Designing an antibody Fv against Protein S100

This site on Protein S100 mixes hydrophobic helix surfaces with charged and polar side chains. A binder has to cover the oily parts while giving partners to any polar groups it takes out of water.

Target sequence: MAKMSSPTETERCIESLIAVFQKYAGKDGNKTNLSKTEFLSFMNTELAAFTKSQKDAGVLDRMMKRLDVNSDGQLDFQEFLNLIGGLAVACHESLTSSRKFI

Starting Fv: VH: QVQLVQSGAEVKKPGSSVKVSCKASGGSFVLDLIHWVRQAPGQGLEWIGRILVAAGKANYNQKFKGRATITADKSTSTAYMELSSLRSEDTAVYYCARISLPGPGEDLYWGQGTLVTVSS VL: QIQLTQSPSSLSASVGDRVTITCSASSSDSDIYWYQQKPGKAPKAWIYYGTNLVSGVPSRFSGSGSGTDYTLTISSLQPEDFATYYCQQEYGTLWTFGGGTKVEIK

Numbering is sequential along each chain, with no antibody scheme applied. All structures and outcomes here come from computer prediction, and none is measured. Each design edits the baseline, meaning the best design so far.

At the start, heavy-chain Leu101 and Pro102 in CDR-H3 cover target Phe50, Met63 and Leu67. Light-chain Asp29, Asp31 and Glu90 form salt bridges with target Lys65, Arg62 and Arg66, respectively.

1. Q: What do heavy-chain p.Pro102Asn and light-chain p.Thr93Val do together? A: Predicted affinity is higher, and both enter the baseline. Asn102 keeps proline's contacts with target Phe50 and Met63, and its amide adds a hydrogen bond to target Gln54. Light-chain position 93 only grazes the target either way. The new bond plausibly explains the gain, but neither edit is tested alone.

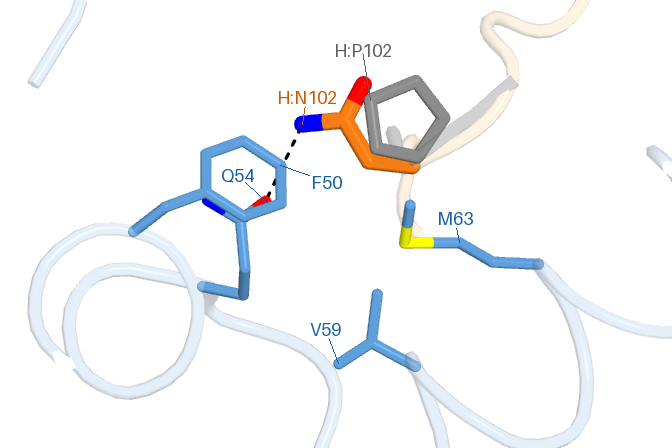
Heavy-chain p.Pro102Asn, with the old side chain gray, the new one orange, and target Phe50, Gln54 and Met63 blue. Dashes in these pictures mark polar contacts in a single prediction; only those that persist from model to model count as bonds in the text.

2. Q: How does heavy-chain p.Val53Pro fare with light-chain p.Val93Thr? A: The design comes out behind in the prediction. Neither position makes firm contact, but CDR-H1 contacts shift, and heavy-chain Ser28 loses its hydrogen bond to target Glu93. Proline may constrain CDR-H2 and disturb its neighbor, though the edits cannot be separated.

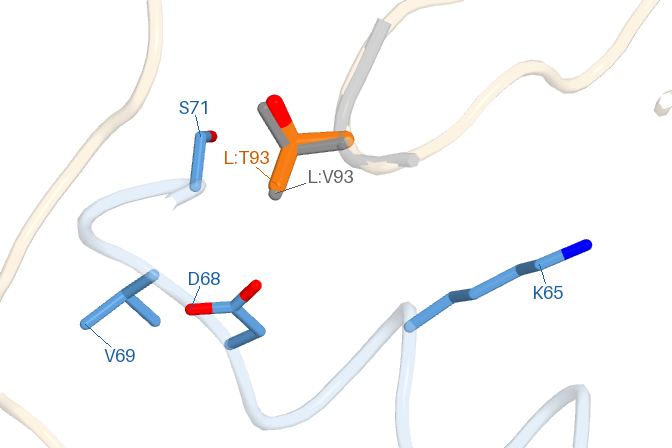
Light-chain p.Val93Thr with target Lys65, Asp68, Val69 and Ser71.

3. Q: What follows from heavy-chain p.Ala55Glu in CDR-H2? A: Computed binding goes down. Alanine hardly reaches the target. Glutamate meets target Asn82 but brings its negative charge near target Glu79, so repulsion probably outweighs the added contact.

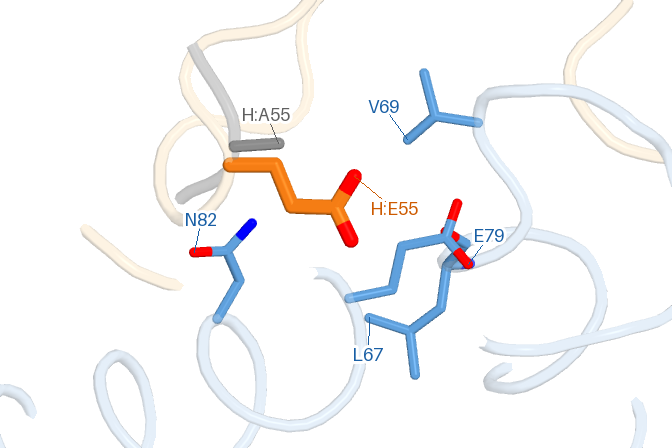
Heavy-chain p.Ala55Glu with target Glu79 and Asn82.

4. Q: What about heavy-chain p.Ala54Ile, next door? A: Predicted affinity is about the same, and the baseline stands. Isoleucine rests against target Asn82, which alanine only brushes. More hydrocarbon against this polar residue seems to offer little.

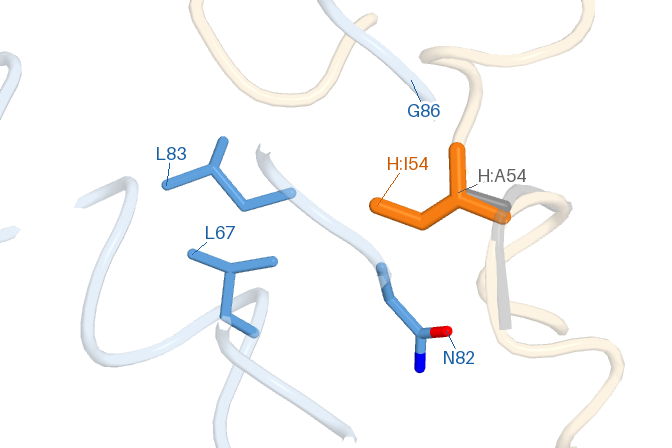
Heavy-chain p.Ala54Ile with target Asn82, Leu83 and Gly86.

5. Q: What does heavy-chain p.Leu101Tyr do in CDR-H3? A: The design is predicted to bind far worse. Leucine nestles against target Met63, Arg66 and Leu67. Tyrosine still meets Met63 and hydrogen-bonds to Arg66, but trades Leu67 for target Val59 as the binder shifts position. Its long, rigid side chain probably cannot fit leucine's space.

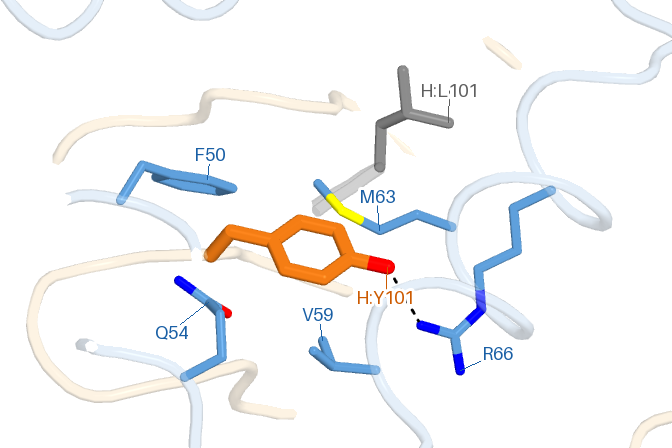
Heavy-chain p.Leu101Tyr with target Val59, Met63 and Arg66, the old binder overlaid on the new pose.

6. Q: How do heavy-chain p.Asp32Leu and p.Asn102Asp fare together? A: Computed binding holds roughly level, and neither is kept. Position 32 has no lasting target contact either way. Asp102, shaped much like asparagine, preserves the packing and the hydrogen bond to target Gln54. Heavy-chain contacts aside, light-chain Tyr49 gains a hydrogen bond to target Arg62, without evident net benefit.

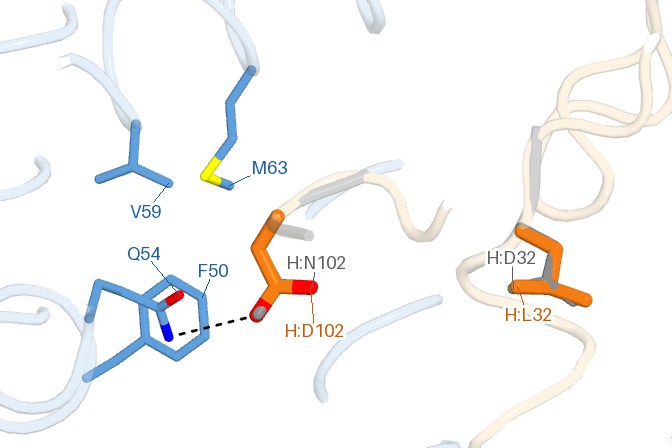
Heavy-chain p.Asn102Asp and p.Asp32Leu with target Phe50, Gln54 and Met63.

7. Q: What is the effect of heavy-chain p.Leu52Gln in CDR-H2? A: Predicted affinity is lower. Leucine lies against target Leu67, whereas glutamine only skims it. A polar amide appears to be a poor replacement for that hydrophobic contact.

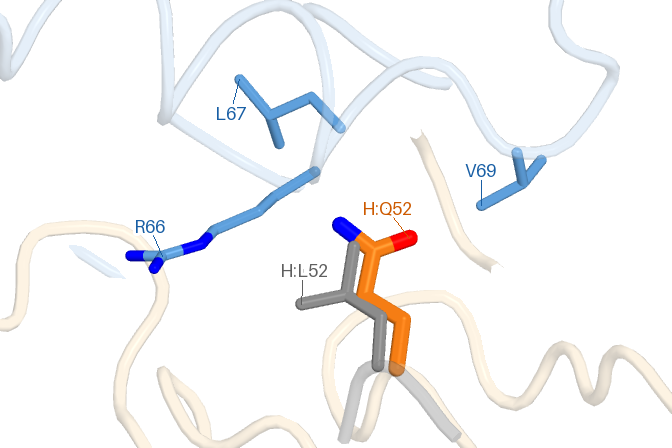
Heavy-chain p.Leu52Gln with target Arg66, Leu67 and Val69.

8. Q: What happens with heavy-chain p.Leu101Glu? A: The design is far less likely to bind, by the model. It cannot be placed reliably, so its contacts are unknown. Although target Arg66 is nearby, burying a carboxylate against target Met63 and Leu67 is probably costly.

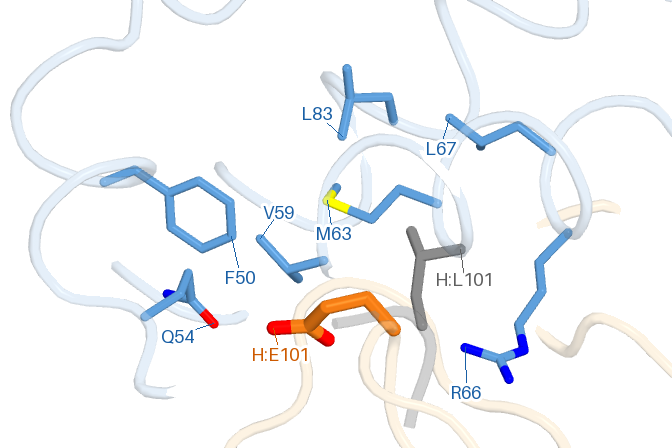
Heavy-chain p.Leu101Glu with target Met63, Arg66 and Leu67.

9. Q: How does heavy-chain p.Gly103Leu fare in CDR-H3? A: Computed binding goes down sharply. The backbone hydrogen bond to target Arg66 survives, but CDR-H1 loses contacts with target Gly86, Ala90 and Phe101. Glycine may permit a loop shape that other residues strain.

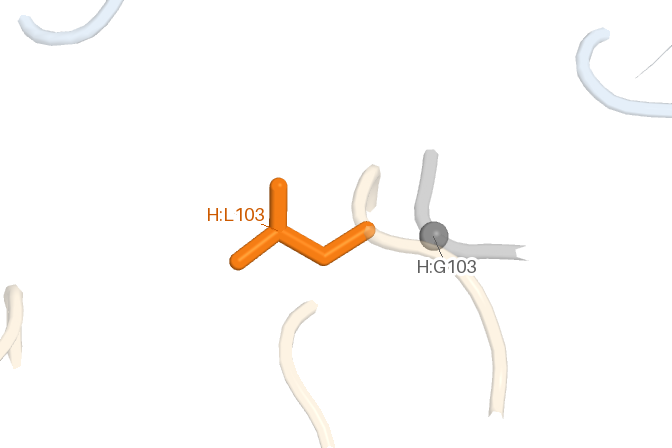
Heavy-chain p.Gly103Leu, with no target residue near enough to draw.

10. Q: And heavy-chain p.Gly103Trp? A: It comes out behind the baseline in the prediction, though by less than leucine. Tryptophan keeps the backbone bond and leans against target Arg66, but heavy-chain Ser100 loses its own backbone bond to that arginine. Bulk alone cannot explain the order, although both results suggest a loop that prefers glycine.

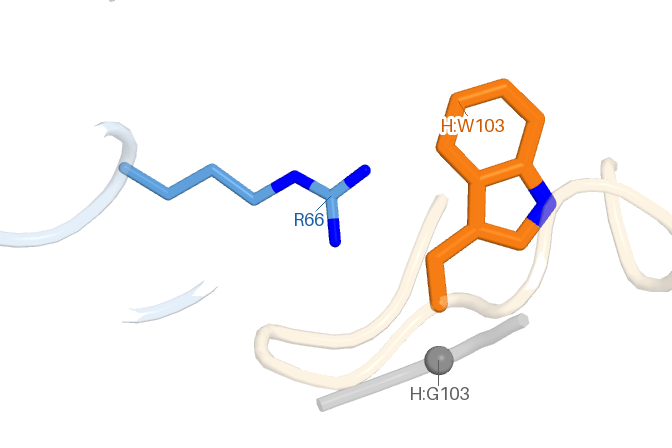
Heavy-chain p.Gly103Trp with target Arg66.

11. Q: What does heavy-chain p.Ala54Met do? A: The design is predicted to bind better and becomes the baseline. Methionine settles against target Asn82 and also reaches target Gly86, where the missing side chain leaves room on the helix. Its length and flexibility may supply what branched isoleucine does not.

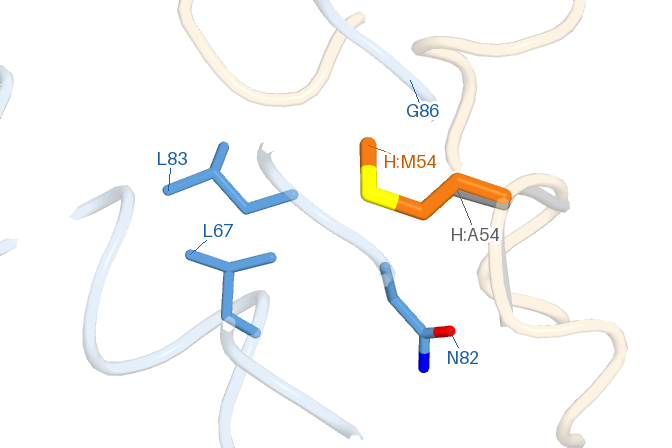
Heavy-chain p.Ala54Met with target Asn82, Leu83 and Gly86.

12. Q: What comes of heavy-chain p.Ile99Tyr with p.Asn102Leu? A: Predicted affinity is lower. Tyr99 presses more closely against target Arg66, and Leu102 reaches target Leu87. However, the hydrogen bond to target Gln54 disappears, as do those from the heavy-chain Leu101 and Gly103 backbones to Arg66. The added packing apparently fails to repay these losses, though neither edit can be blamed alone.

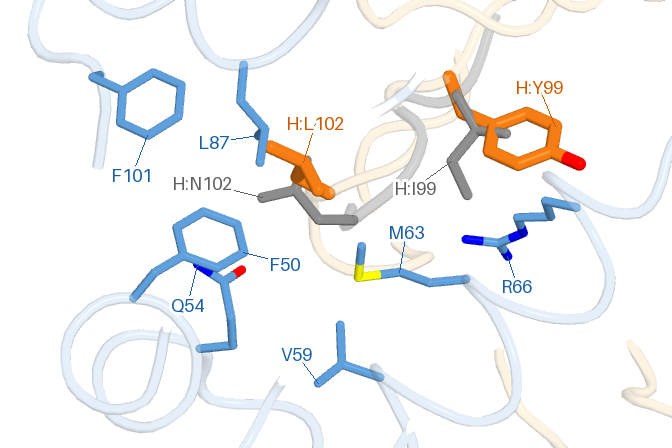
Heavy-chain p.Asn102Leu and p.Ile99Tyr with target Gln54, Arg66 and Leu87.

13. Q: What is the effect of heavy-chain p.Gly27Ala in CDR-H1? A: Computed binding is essentially unchanged, so glycine stays. Both residues merely graze target Arg99, and the extra methyl group finds no new partner.

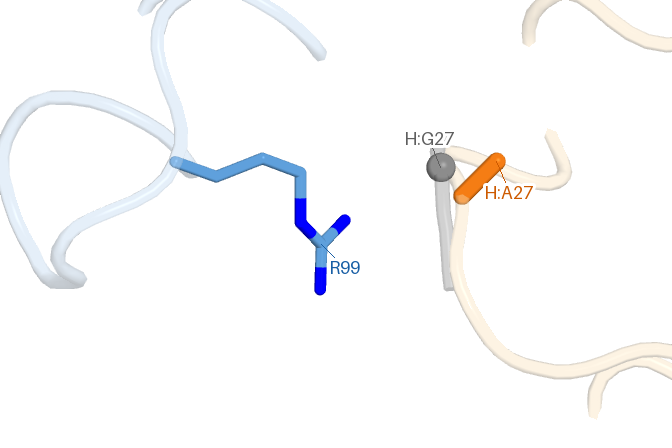
Heavy-chain p.Gly27Ala with target Arg99.

14. Q: How does heavy-chain p.Ala55Phe fare? A: It comes out ahead in the prediction and joins the baseline. Alanine at this stage touches only target Asn82, while the ring also spans target Leu67, Val69 and Glu79. Heavy-chain Met54 trades Asn82 for target Leu83. Phenylalanine probably helps by covering hydrophobic surface without the charge that glutamate brings.

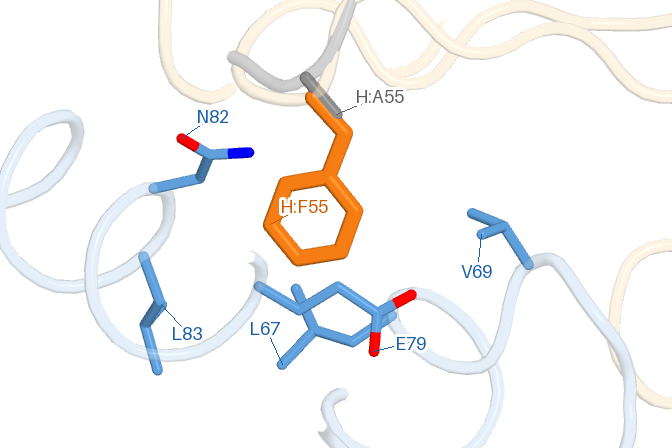
Heavy-chain p.Ala55Phe with target Leu67, Val69, Glu79 and Asn82.

15. Q: What follows from light-chain p.Tyr49Phe in CDR-L2? A: Predicted affinity stays about level, and tyrosine is retained. Either ring lies against target Arg62, suggesting that the hydroxyl contributes little.

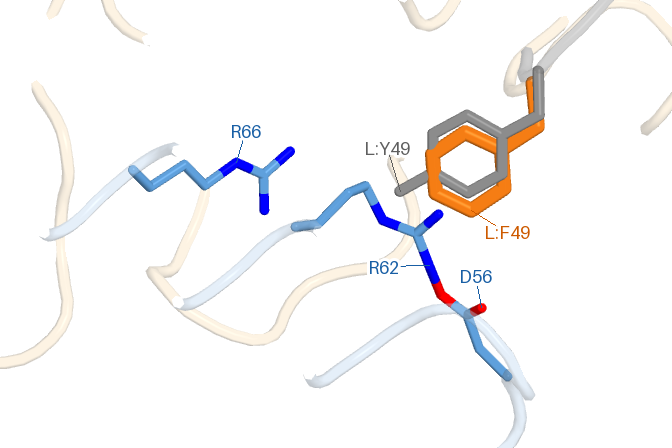
Light-chain p.Tyr49Phe with target Asp56, Arg62 and Arg66.

16. Q: What do heavy-chain p.Leu33Glu and p.Asn59Leu do together? A: By the model, the design is far less likely to bind, and no trustworthy complex emerges. In the baseline, Leu33 flanks target Arg66 and Asn59 hydrogen-bonds to the backbone of target Val69. A leucine side chain cannot make that bond, and glutamate adds charge beside an arginine already paired with light-chain Glu90. Either edit, or both, could be responsible.

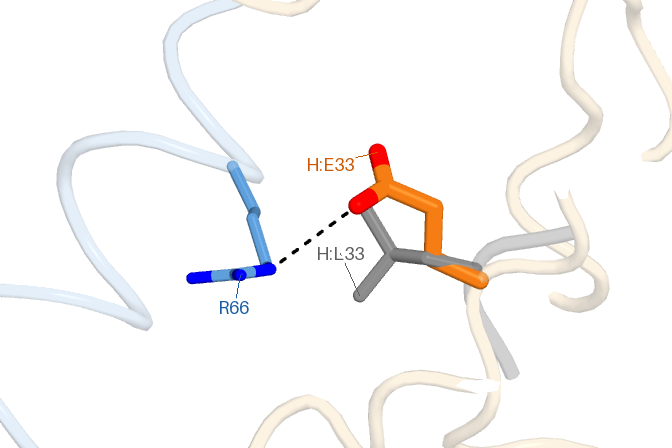
Heavy-chain p.Leu33Glu with target Arg66.

17. Q: What happens with heavy-chain p.Phe55Ser? A: Computed binding goes down. Serine gives up the ring's broad coverage and scarcely reaches target Val69 and Asn82. Heavy-chain Met54 also leaves target Leu83 and Gly86 for Asn82, which suggests that the ring helps position its neighbor.

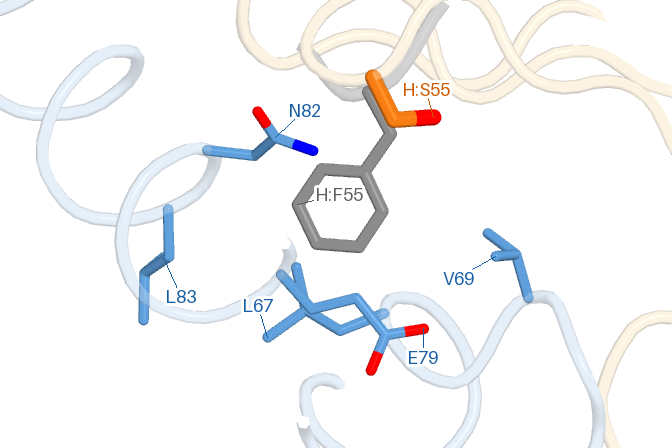
Heavy-chain p.Phe55Ser with target Leu67, Val69, Asn82 and Leu83.

The best overall is design 14, which is predicted to bind far better than the start and has a confidently modelled interface. It carries heavy-chain p.Ala54Met, p.Ala55Phe and p.Pro102Asn, plus light-chain p.Thr93Val.

Final Fv: VH: QVQLVQSGAEVKKPGSSVKVSCKASGGSFVLDLIHWVRQAPGQGLEWIGRILVMFGKANYNQKFKGRATITADKSTSTAYMELSSLRSEDTAVYYCARISLNGPGEDLYWGQGTLVTVSS VL: QIQLTQSPSSLSASVGDRVTITCSASSSDSDIYWYQQKPGKAPKAWIYYGTNLVSGVPSRFSGSGSGTDYTLTISSLQPEDFATYYCQQEYGVLWTFGGGTKVEIK

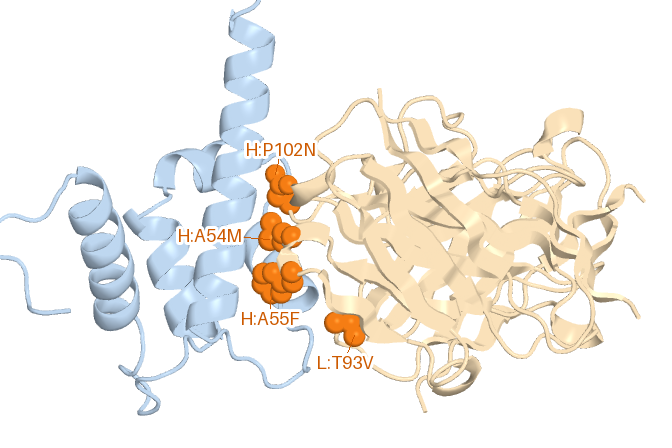
The final complex, with the target pale blue, the binder pale orange, and side chains that differ from the start as orange spheres.

The predictions favor a CDR-H3 that fits closely around target Arg66, with backbone hydrogen bonds from heavy-chain Ser100, Leu101 and Gly103. Leucine at 101 suits target Met63 and Leu67, and glycine is preferred at 103. At 102, a small hydrogen-bonding partner for target Gln54, asparagine or aspartate, appears suitable, though that evidence comes only from paired edits.

In CDR-H2, they favor hydrophobic side chains: heavy-chain Leu52 and Phe55 over target Leu67 and Val69, and flexible Met54 reaching target Leu83 and Gly86. Heavy-chain Val30 and Leu31 cover more of that helix, and the acidic light-chain residues keep their salt bridges to target Arg62, Lys65 and Arg66, although no edit tests these positions.

On the heavy chain, the predictions disfavor tyrosine or negative charge at 101, bulky residues at 103, glutamine at 52, glutamate or serine at 55, and the joint change to Glu33 and Leu59.